# Side-chain swaps in a minibinder against a Clostridium polyketide cyclase family protein

The starting design is a 73-residue minibinder that sets three helices against its target, a Clostridium protein of the polyketide cyclase / dehydrase and lipid transport family.

Target: MYKFSNSIVIPKKLEDIFNLFVELKVFSIIWDHILNMEKLSEEPLGEGTKLRSIMLSDDIELQSTAEIIDFITNKIFTIKSKRGGVQTIYKYSFEKLDEGTLVQYLAEVNFDNFQEDLAEQIFEVIKEDDLNHLEKLQNYFTDELVCCVS

Starting design: QRPATLNAAPFQGILLSSSPEEQRELLRRKKEVFERRIRSGEDVSPKDVSLLRTLLREYAPDYGEEFERVLAQ

Binder helix 1 lies on a hydrophobic surface that includes target Met55, Leu62, Phe114 and Ile126. Helix 2 forms salt bridges with target Asp58, and helix 3 follows the target helix bearing Gln121, Ile122 and Val125.

Every complex here is a computed model, so every outcome is a prediction rather than a measurement. Each candidate makes one binder swap in the working design, the best so far, and is compared with it.

## Gly13→Asn

Gly13, in helix 1, grazes target Arg83, Gly84 and Val86. What does adding an amide side chain do?

Result: Predicted affinity is about level, and glycine stays. Asn13 rests against target Arg83, the binder shifts, and binder Arg2 pairs with target Glu128 and Asp129, all without net benefit.

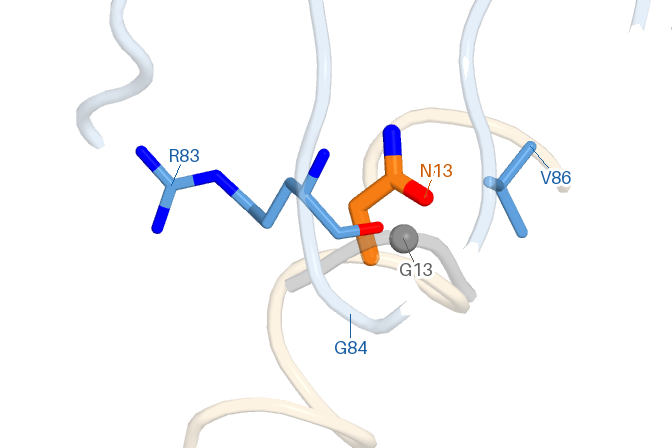
Gly13→Asn near target Arg83, Gly84 and Val86, with the old residue gray, the new one orange and target residues blue. Throughout, dashed lines are the polar contacts of just the one model drawn; the text goes by what most predictions agree on, which may be fewer bonds.

## Leu51→Asn

Leu51, in helix 3, sits against target Ile122 and Val125. Can polar asparagine take its place?

Result: Predicted affinity falls, and the binder cannot be placed reliably. An amide is probably a poor partner for these two hydrocarbon side chains.

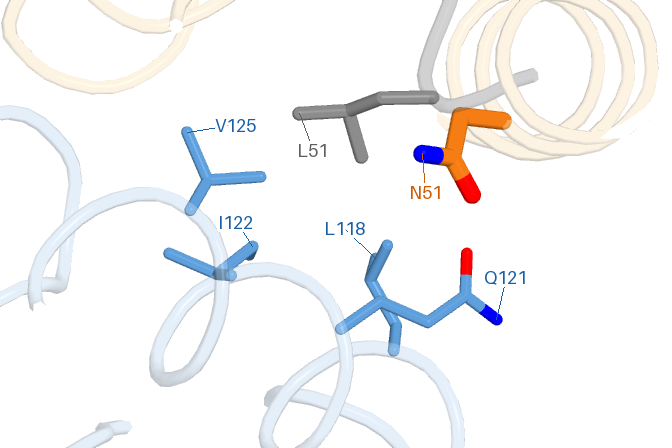
Leu51→Asn near target Leu118, Gln121, Ile122 and Val125.

## Leu16→Met

Leu16, in helix 1, leans on target Phe114. How does unbranched methionine compare?

Result: Predicted affinity rises, and Met16 enters the working design. It keeps target Phe114 and reaches Gly84, perhaps because a flexible chain fits better between these loops. Binder Thr5 and Asn7 also gain hydrogen bonds to target Asp129 and Ser57, respectively.

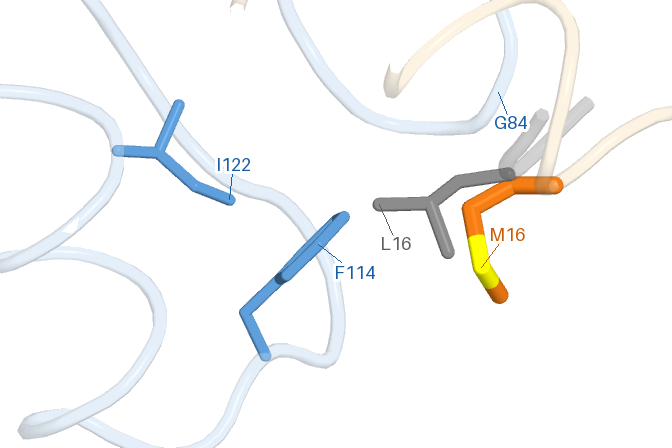
Leu16→Met near target Gly84, Phe114 and Ile122.

## Gly13→Thr

Gly13 now skims target Arg83 and Gly84. Does branched threonine suit this spot?

Result: The candidate is inferior by the score. Thr13 meets target Leu62 and Arg83, but the binder moves and its Thr5 and Asn7 lose their hydrogen bonds, which may outweigh the added packing.

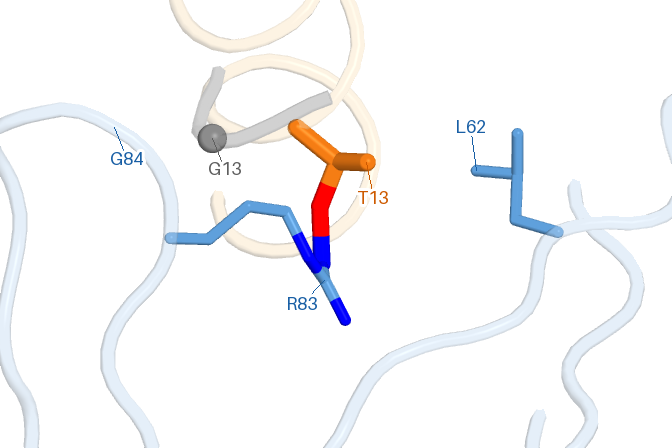
Gly13→Thr near target Leu62, Arg83 and Gly84.

## Leu26→Met

Leu26, in helix 2, makes only light contact with target Ile60. What does methionine's longer reach do here?

Result: Predicted affinity falls. Met26 merely brushes target Asp58, Ile60 and Leu62. Binder Asn7 loses its bond to target Ser57, but the local contacts offer no clear explanation.

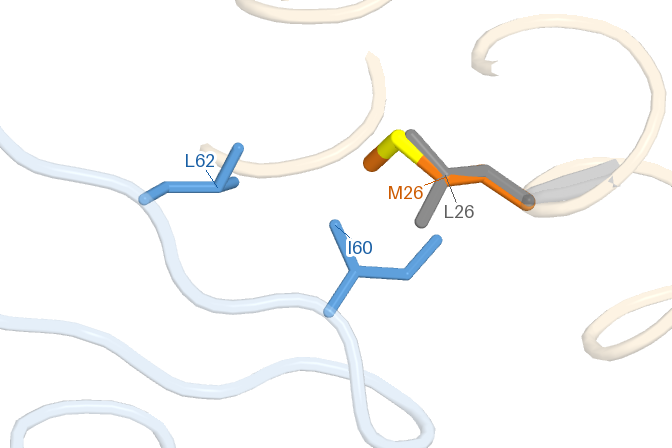
Leu26→Met near target Ile60 and Leu62, with the old binder overlaid on the new pose.

## Ser50→Leu

Ser50, in helix 3, hydrogen-bonds to target Gln121 through both side chain and backbone. What happens with leucine instead?

Result: Predicted affinity falls sharply, and the binding pose becomes uncertain. Leucine lacks the bonding hydroxyl, and its bulk probably crowds this close approach.

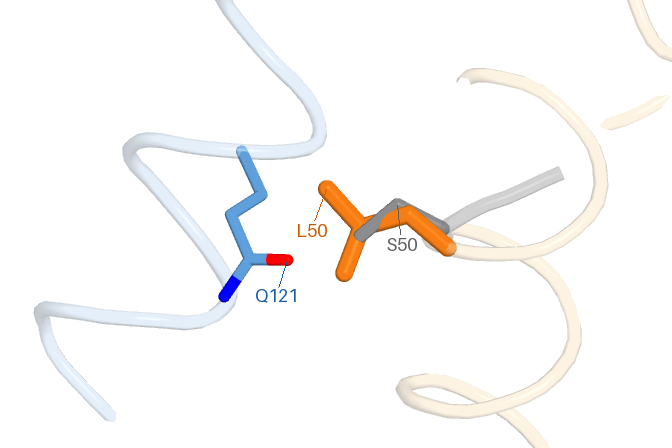
Ser50→Leu beside target Gln121.

## Asn7→Arg

Asn7, in the loop before helix 1, rests on target His33 and hydrogen-bonds to it and Ser57. How does long, positive arginine fare?

Result: By the score, it is inferior. Arg7 forms a salt bridge with target Asp129 in place of those bonds. The binder shifts, and its Ala9 and Pro10 leave target Ile126 and Met55, suggesting that asparagine helps seat helix 1.

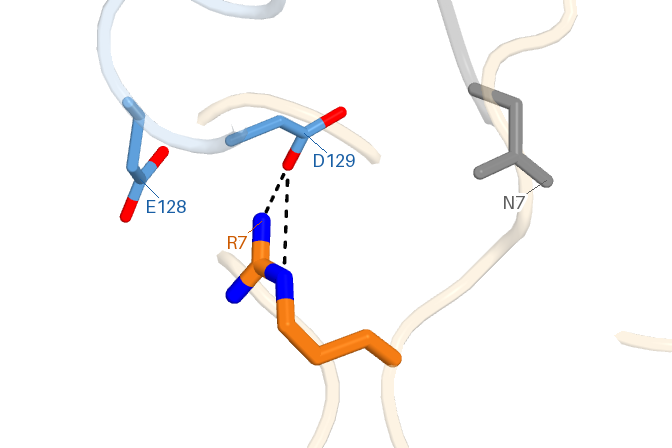
Asn7→Arg near target Glu128 and Asp129, with the old binder overlaid on the new pose.

## Asp48→Phe

Asp48, in helix 3, holds a negative charge near the target's acidic Glu128 and Asp129. What if a neutral aromatic ring replaces it?

Result: Predicted affinity falls. Phe48 presses against target Val125 and Glu128, but the pose changes and binder Thr5 and Asn7 lose hydrogen bonds. The ring's bulk may cost more than removing the repulsion saves.

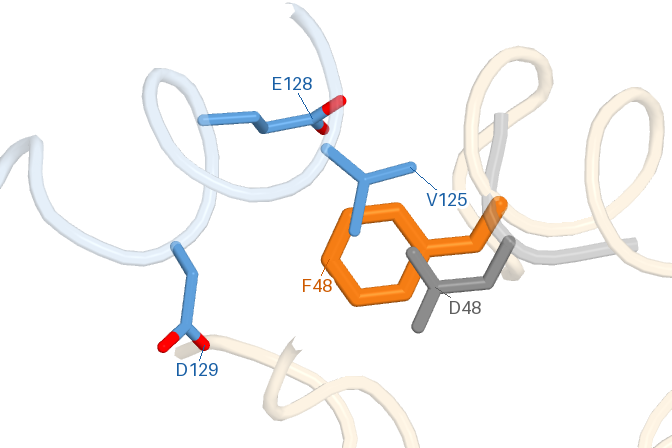
Asp48→Phe near target Val125, Glu128 and Asp129.

## Asp48→Ser

Asp48 still faces target Glu128 and Asp129. What about small, neutral serine?

Result: This candidate is superior by the score, so Ser48 is carried forward. It only grazes target Val125 and Glu128, while binder Arg2 and Asn7 gain hydrogen bonds to the acidic stretch. Serine likely relieves the repulsion without crowding.

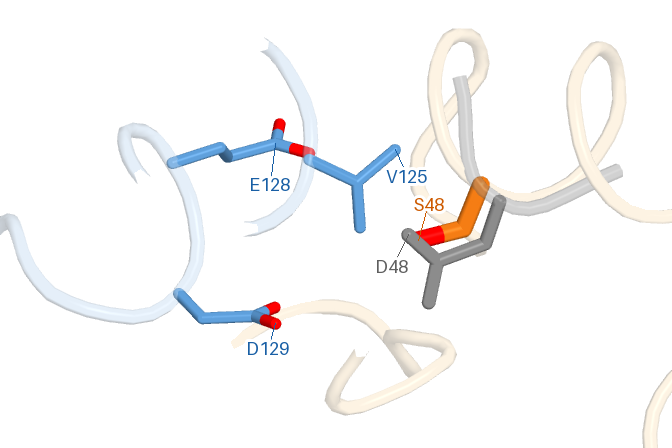
Asp48→Ser near target Val125, Glu128 and Asp129.

## Lys30→Asn

Lys30, in helix 2, hydrogen-bonds to target Ser57 and forms a salt bridge with Asp58. Can a shorter, neutral amide serve?

Result: Predicted affinity falls. Asn30 keeps only faint contact with target Asp58, apparently lacking the reach and charge for lysine's interactions.

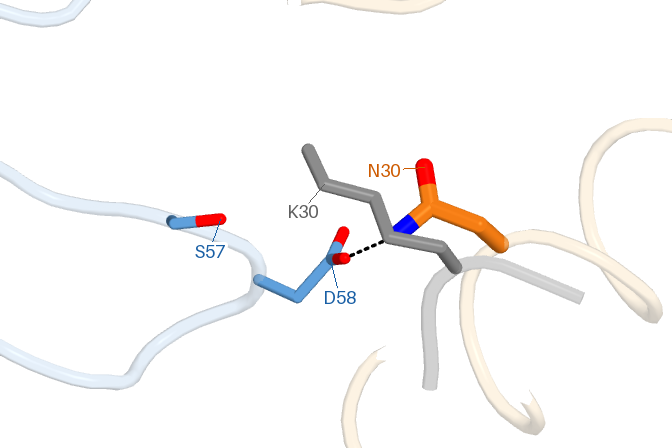
Lys30→Asn near target Ser57 and Asp58.

## Leu51→Ser

Leu51 continues to cover target Ile122 and Val125. How does a small hydroxyl side chain do there?

Result: It is far inferior by the score, with no dependable pose. Together with the asparagine candidate, this suggests that the patch needs hydrophobic cover.

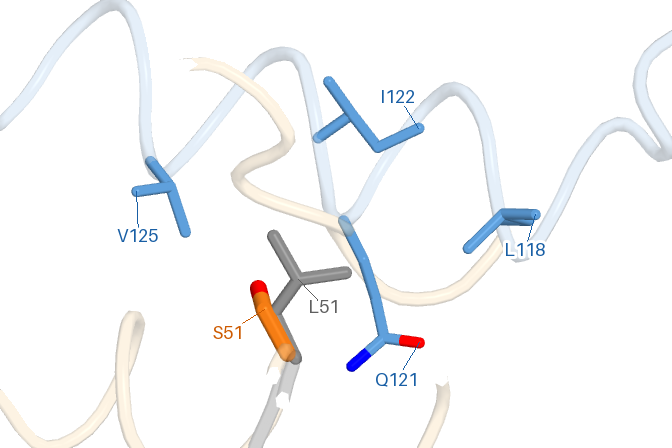
Leu51→Ser near target Leu118, Gln121, Ile122 and Val125, with the candidate overlaid on the earlier pose.

## Leu55→Ile

Binder Leu55, in helix 3, just reaches target Leu118. Does moving its branch point matter?

Result: Predicted affinity is essentially unchanged, and leucine stays. Ile55 makes no lasting target contact, so the original touch probably contributes little.

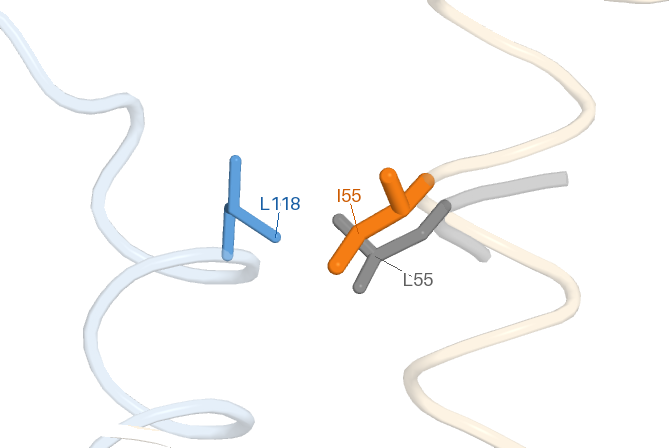
Leu55→Ile near target Leu118.

## Leu55→Val

With binder Leu55 still skimming target Leu118, what does shortening it to valine do?

Result: The two designs are comparable by the score, and leucine again stays. Val55 has no persistent partner on the target, and a new hydrogen bond from binder Ser17 to target Arg83 brings no evident advantage.

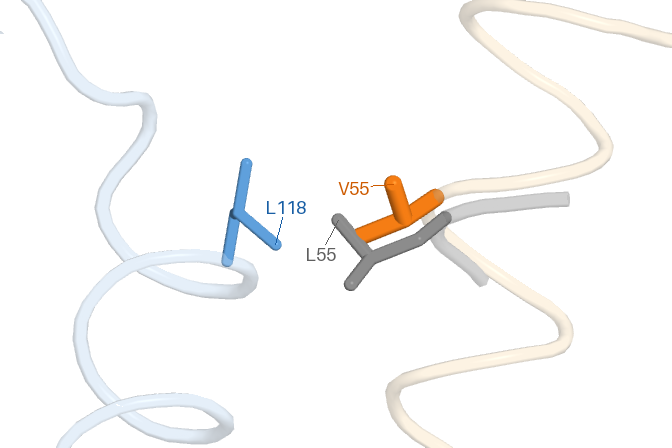
Leu55→Val near target Leu118.

## Ile14→Ala

Ile14, in helix 1, lies against target Leu62 and Arg83. What follows from trimming it to a methyl group?

Result: Predicted affinity rises, and Ala14 joins the working design. It scarcely meets either residue, while binder Leu51 gains contact with target Gln121. Less bulk may let the binder settle better, though the contacts do not establish this.

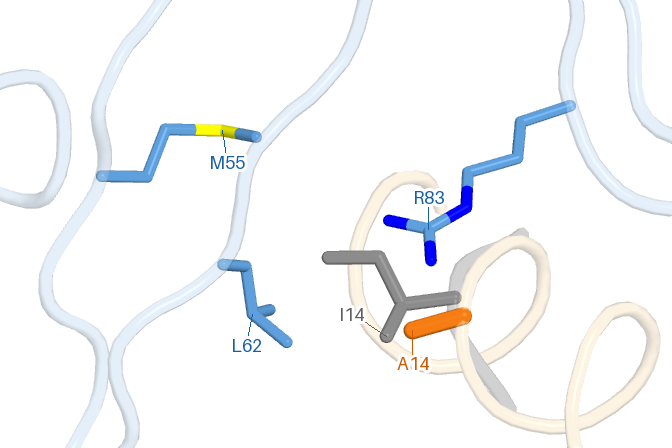
Ile14→Ala near target Met55, Leu62 and Arg83.

## Ala14→Leu

Ala14 sits lightly by target Leu62 and Arg83. Does leucine, as large as isoleucine but differently branched, fit here?

Result: Leucine is inferior by the score. It contacts target Leu62, but binder Asn7, Pro10 and Arg29 lose contacts with target Ser57, Met55 and Asp59, respectively. Bulk here again seems to hinder the wider fit.

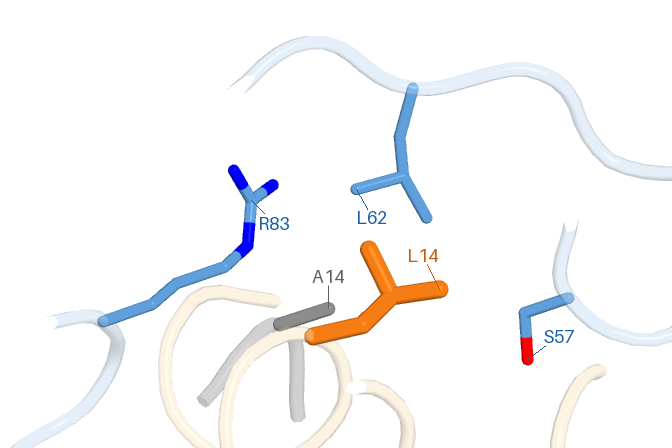
Ala14→Leu near target Ser57, Leu62 and Arg83.

## Gly13→Trp

Gly13 remains in slight contact with target Arg83 and Gly84. What does a large indole ring do?

Result: Predicted affinity falls, although Trp13 spreads across target Met55, Leu62, Gln63, Ser64 and Arg83. Binder Pro10 leaves target Met55 and, as with threonine, binder Asn7 loses contacts, which may be the greater cost.

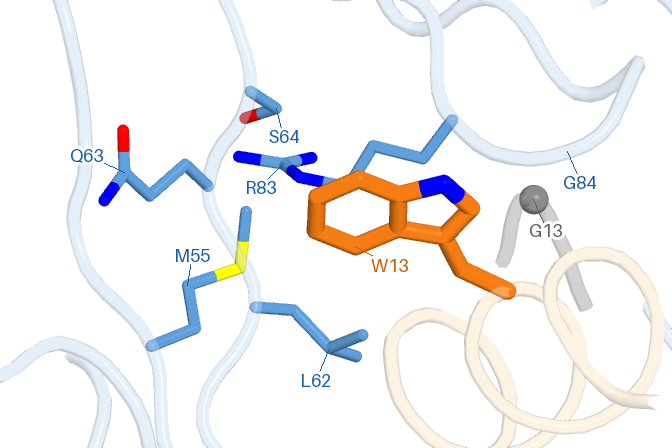
Gly13→Trp near target Met55, Leu62, Gln63, Ser64, Arg83 and Gly84.

## Lys30→Thr

Lys30 bonds to target Ser57 and Asp58 and lies along Ile60. Can threonine's hydroxyl and methyl stand in?

Result: The candidate ranks as inferior by the score. Thr30 only brushes target Ile60. As with asparagine, the missing length and charge are the likely cause.

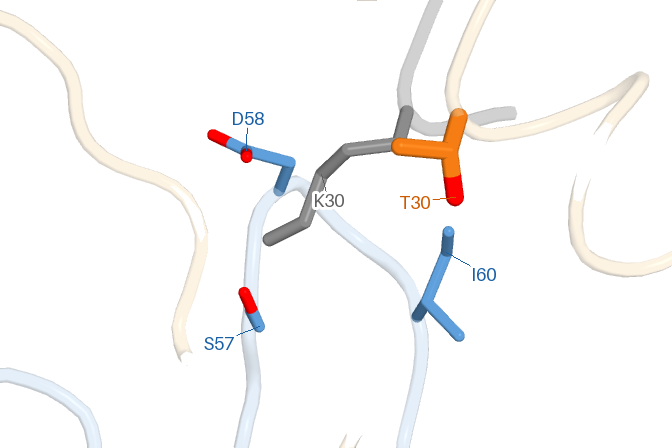
Lys30→Thr near target Ser57, Asp58 and Ile60.

## Gln12→Val

Gln12, in helix 1, nestles among target Val86, Phe114 and Ile122. How does shorter, nonpolar valine compare?

Result: Predicted affinity rises, and Val12 is kept. It touches the same residues, so the gain plausibly comes from no longer burying a polar amide in hydrophobic surroundings.

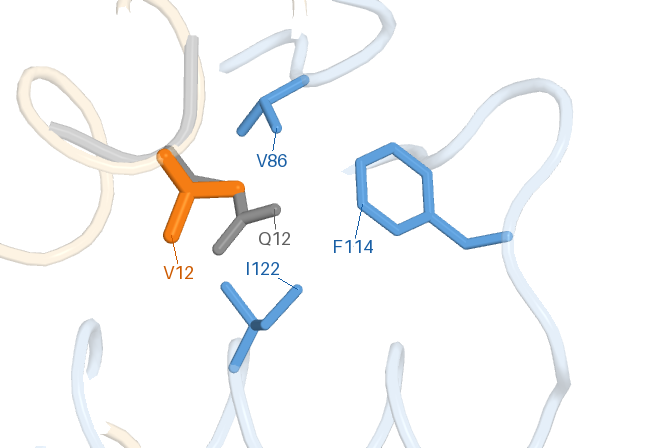
Gln12→Val near target Val86, Phe114 and Ile122.

## Gln12→Val + Ile14→Ala + Leu16→Met + Asp48→Ser

The best design overall carries these four swaps. It is far superior to the start by the score, and its interface is modelled with confidence.

Final design: QRPATLNAAPFVGALMSSSPEEQRELLRRKKEVFERRIRSGEDVSPKSVSLLRTLLREYAPDYGEEFERVLAQ

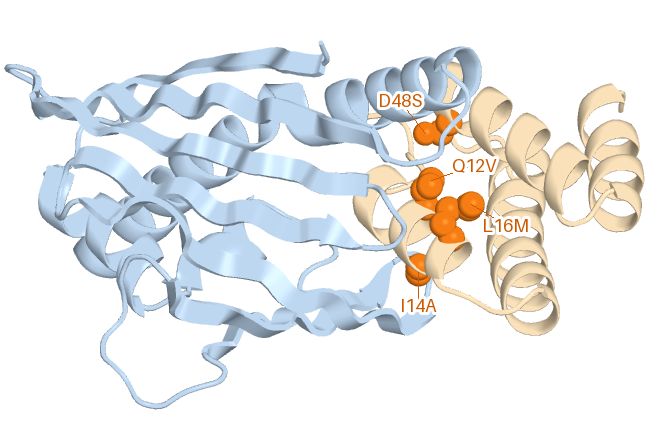
The final complex, with the target pale blue, the binder pale orange and the swapped side chains as orange spheres.

## What this target wants from a binder

The predictions favor hydrophobic side chains on the target's nonpolar surface: binder Val12 among Val86, Phe114 and Ile122, binder Met16 across Gly84 and Phe114, and especially binder Leu51 over Ile122 and Val125.

They also favor well-placed polar groups: binder Ser50 bonding to target Gln121, binder Asn7 beside target His33 and Ser57, and long, positive Lys30 reaching target Ser57 and Asp58.

Small residues are preferred elsewhere on the binder, with alanine at 14 and neutral serine at 48, opposite the target's acidic patch. Nothing tried at 13 beats glycine, while 55 accepts leucine, isoleucine or valine.

The predictions disfavor polar residues at binder position 51, leucine at 50, short neutral residues at 30, and negative charge or a large ring at 48. They also weigh against added bulk that gains a local contact while loosening the hold of binder Asn7 and helix 1.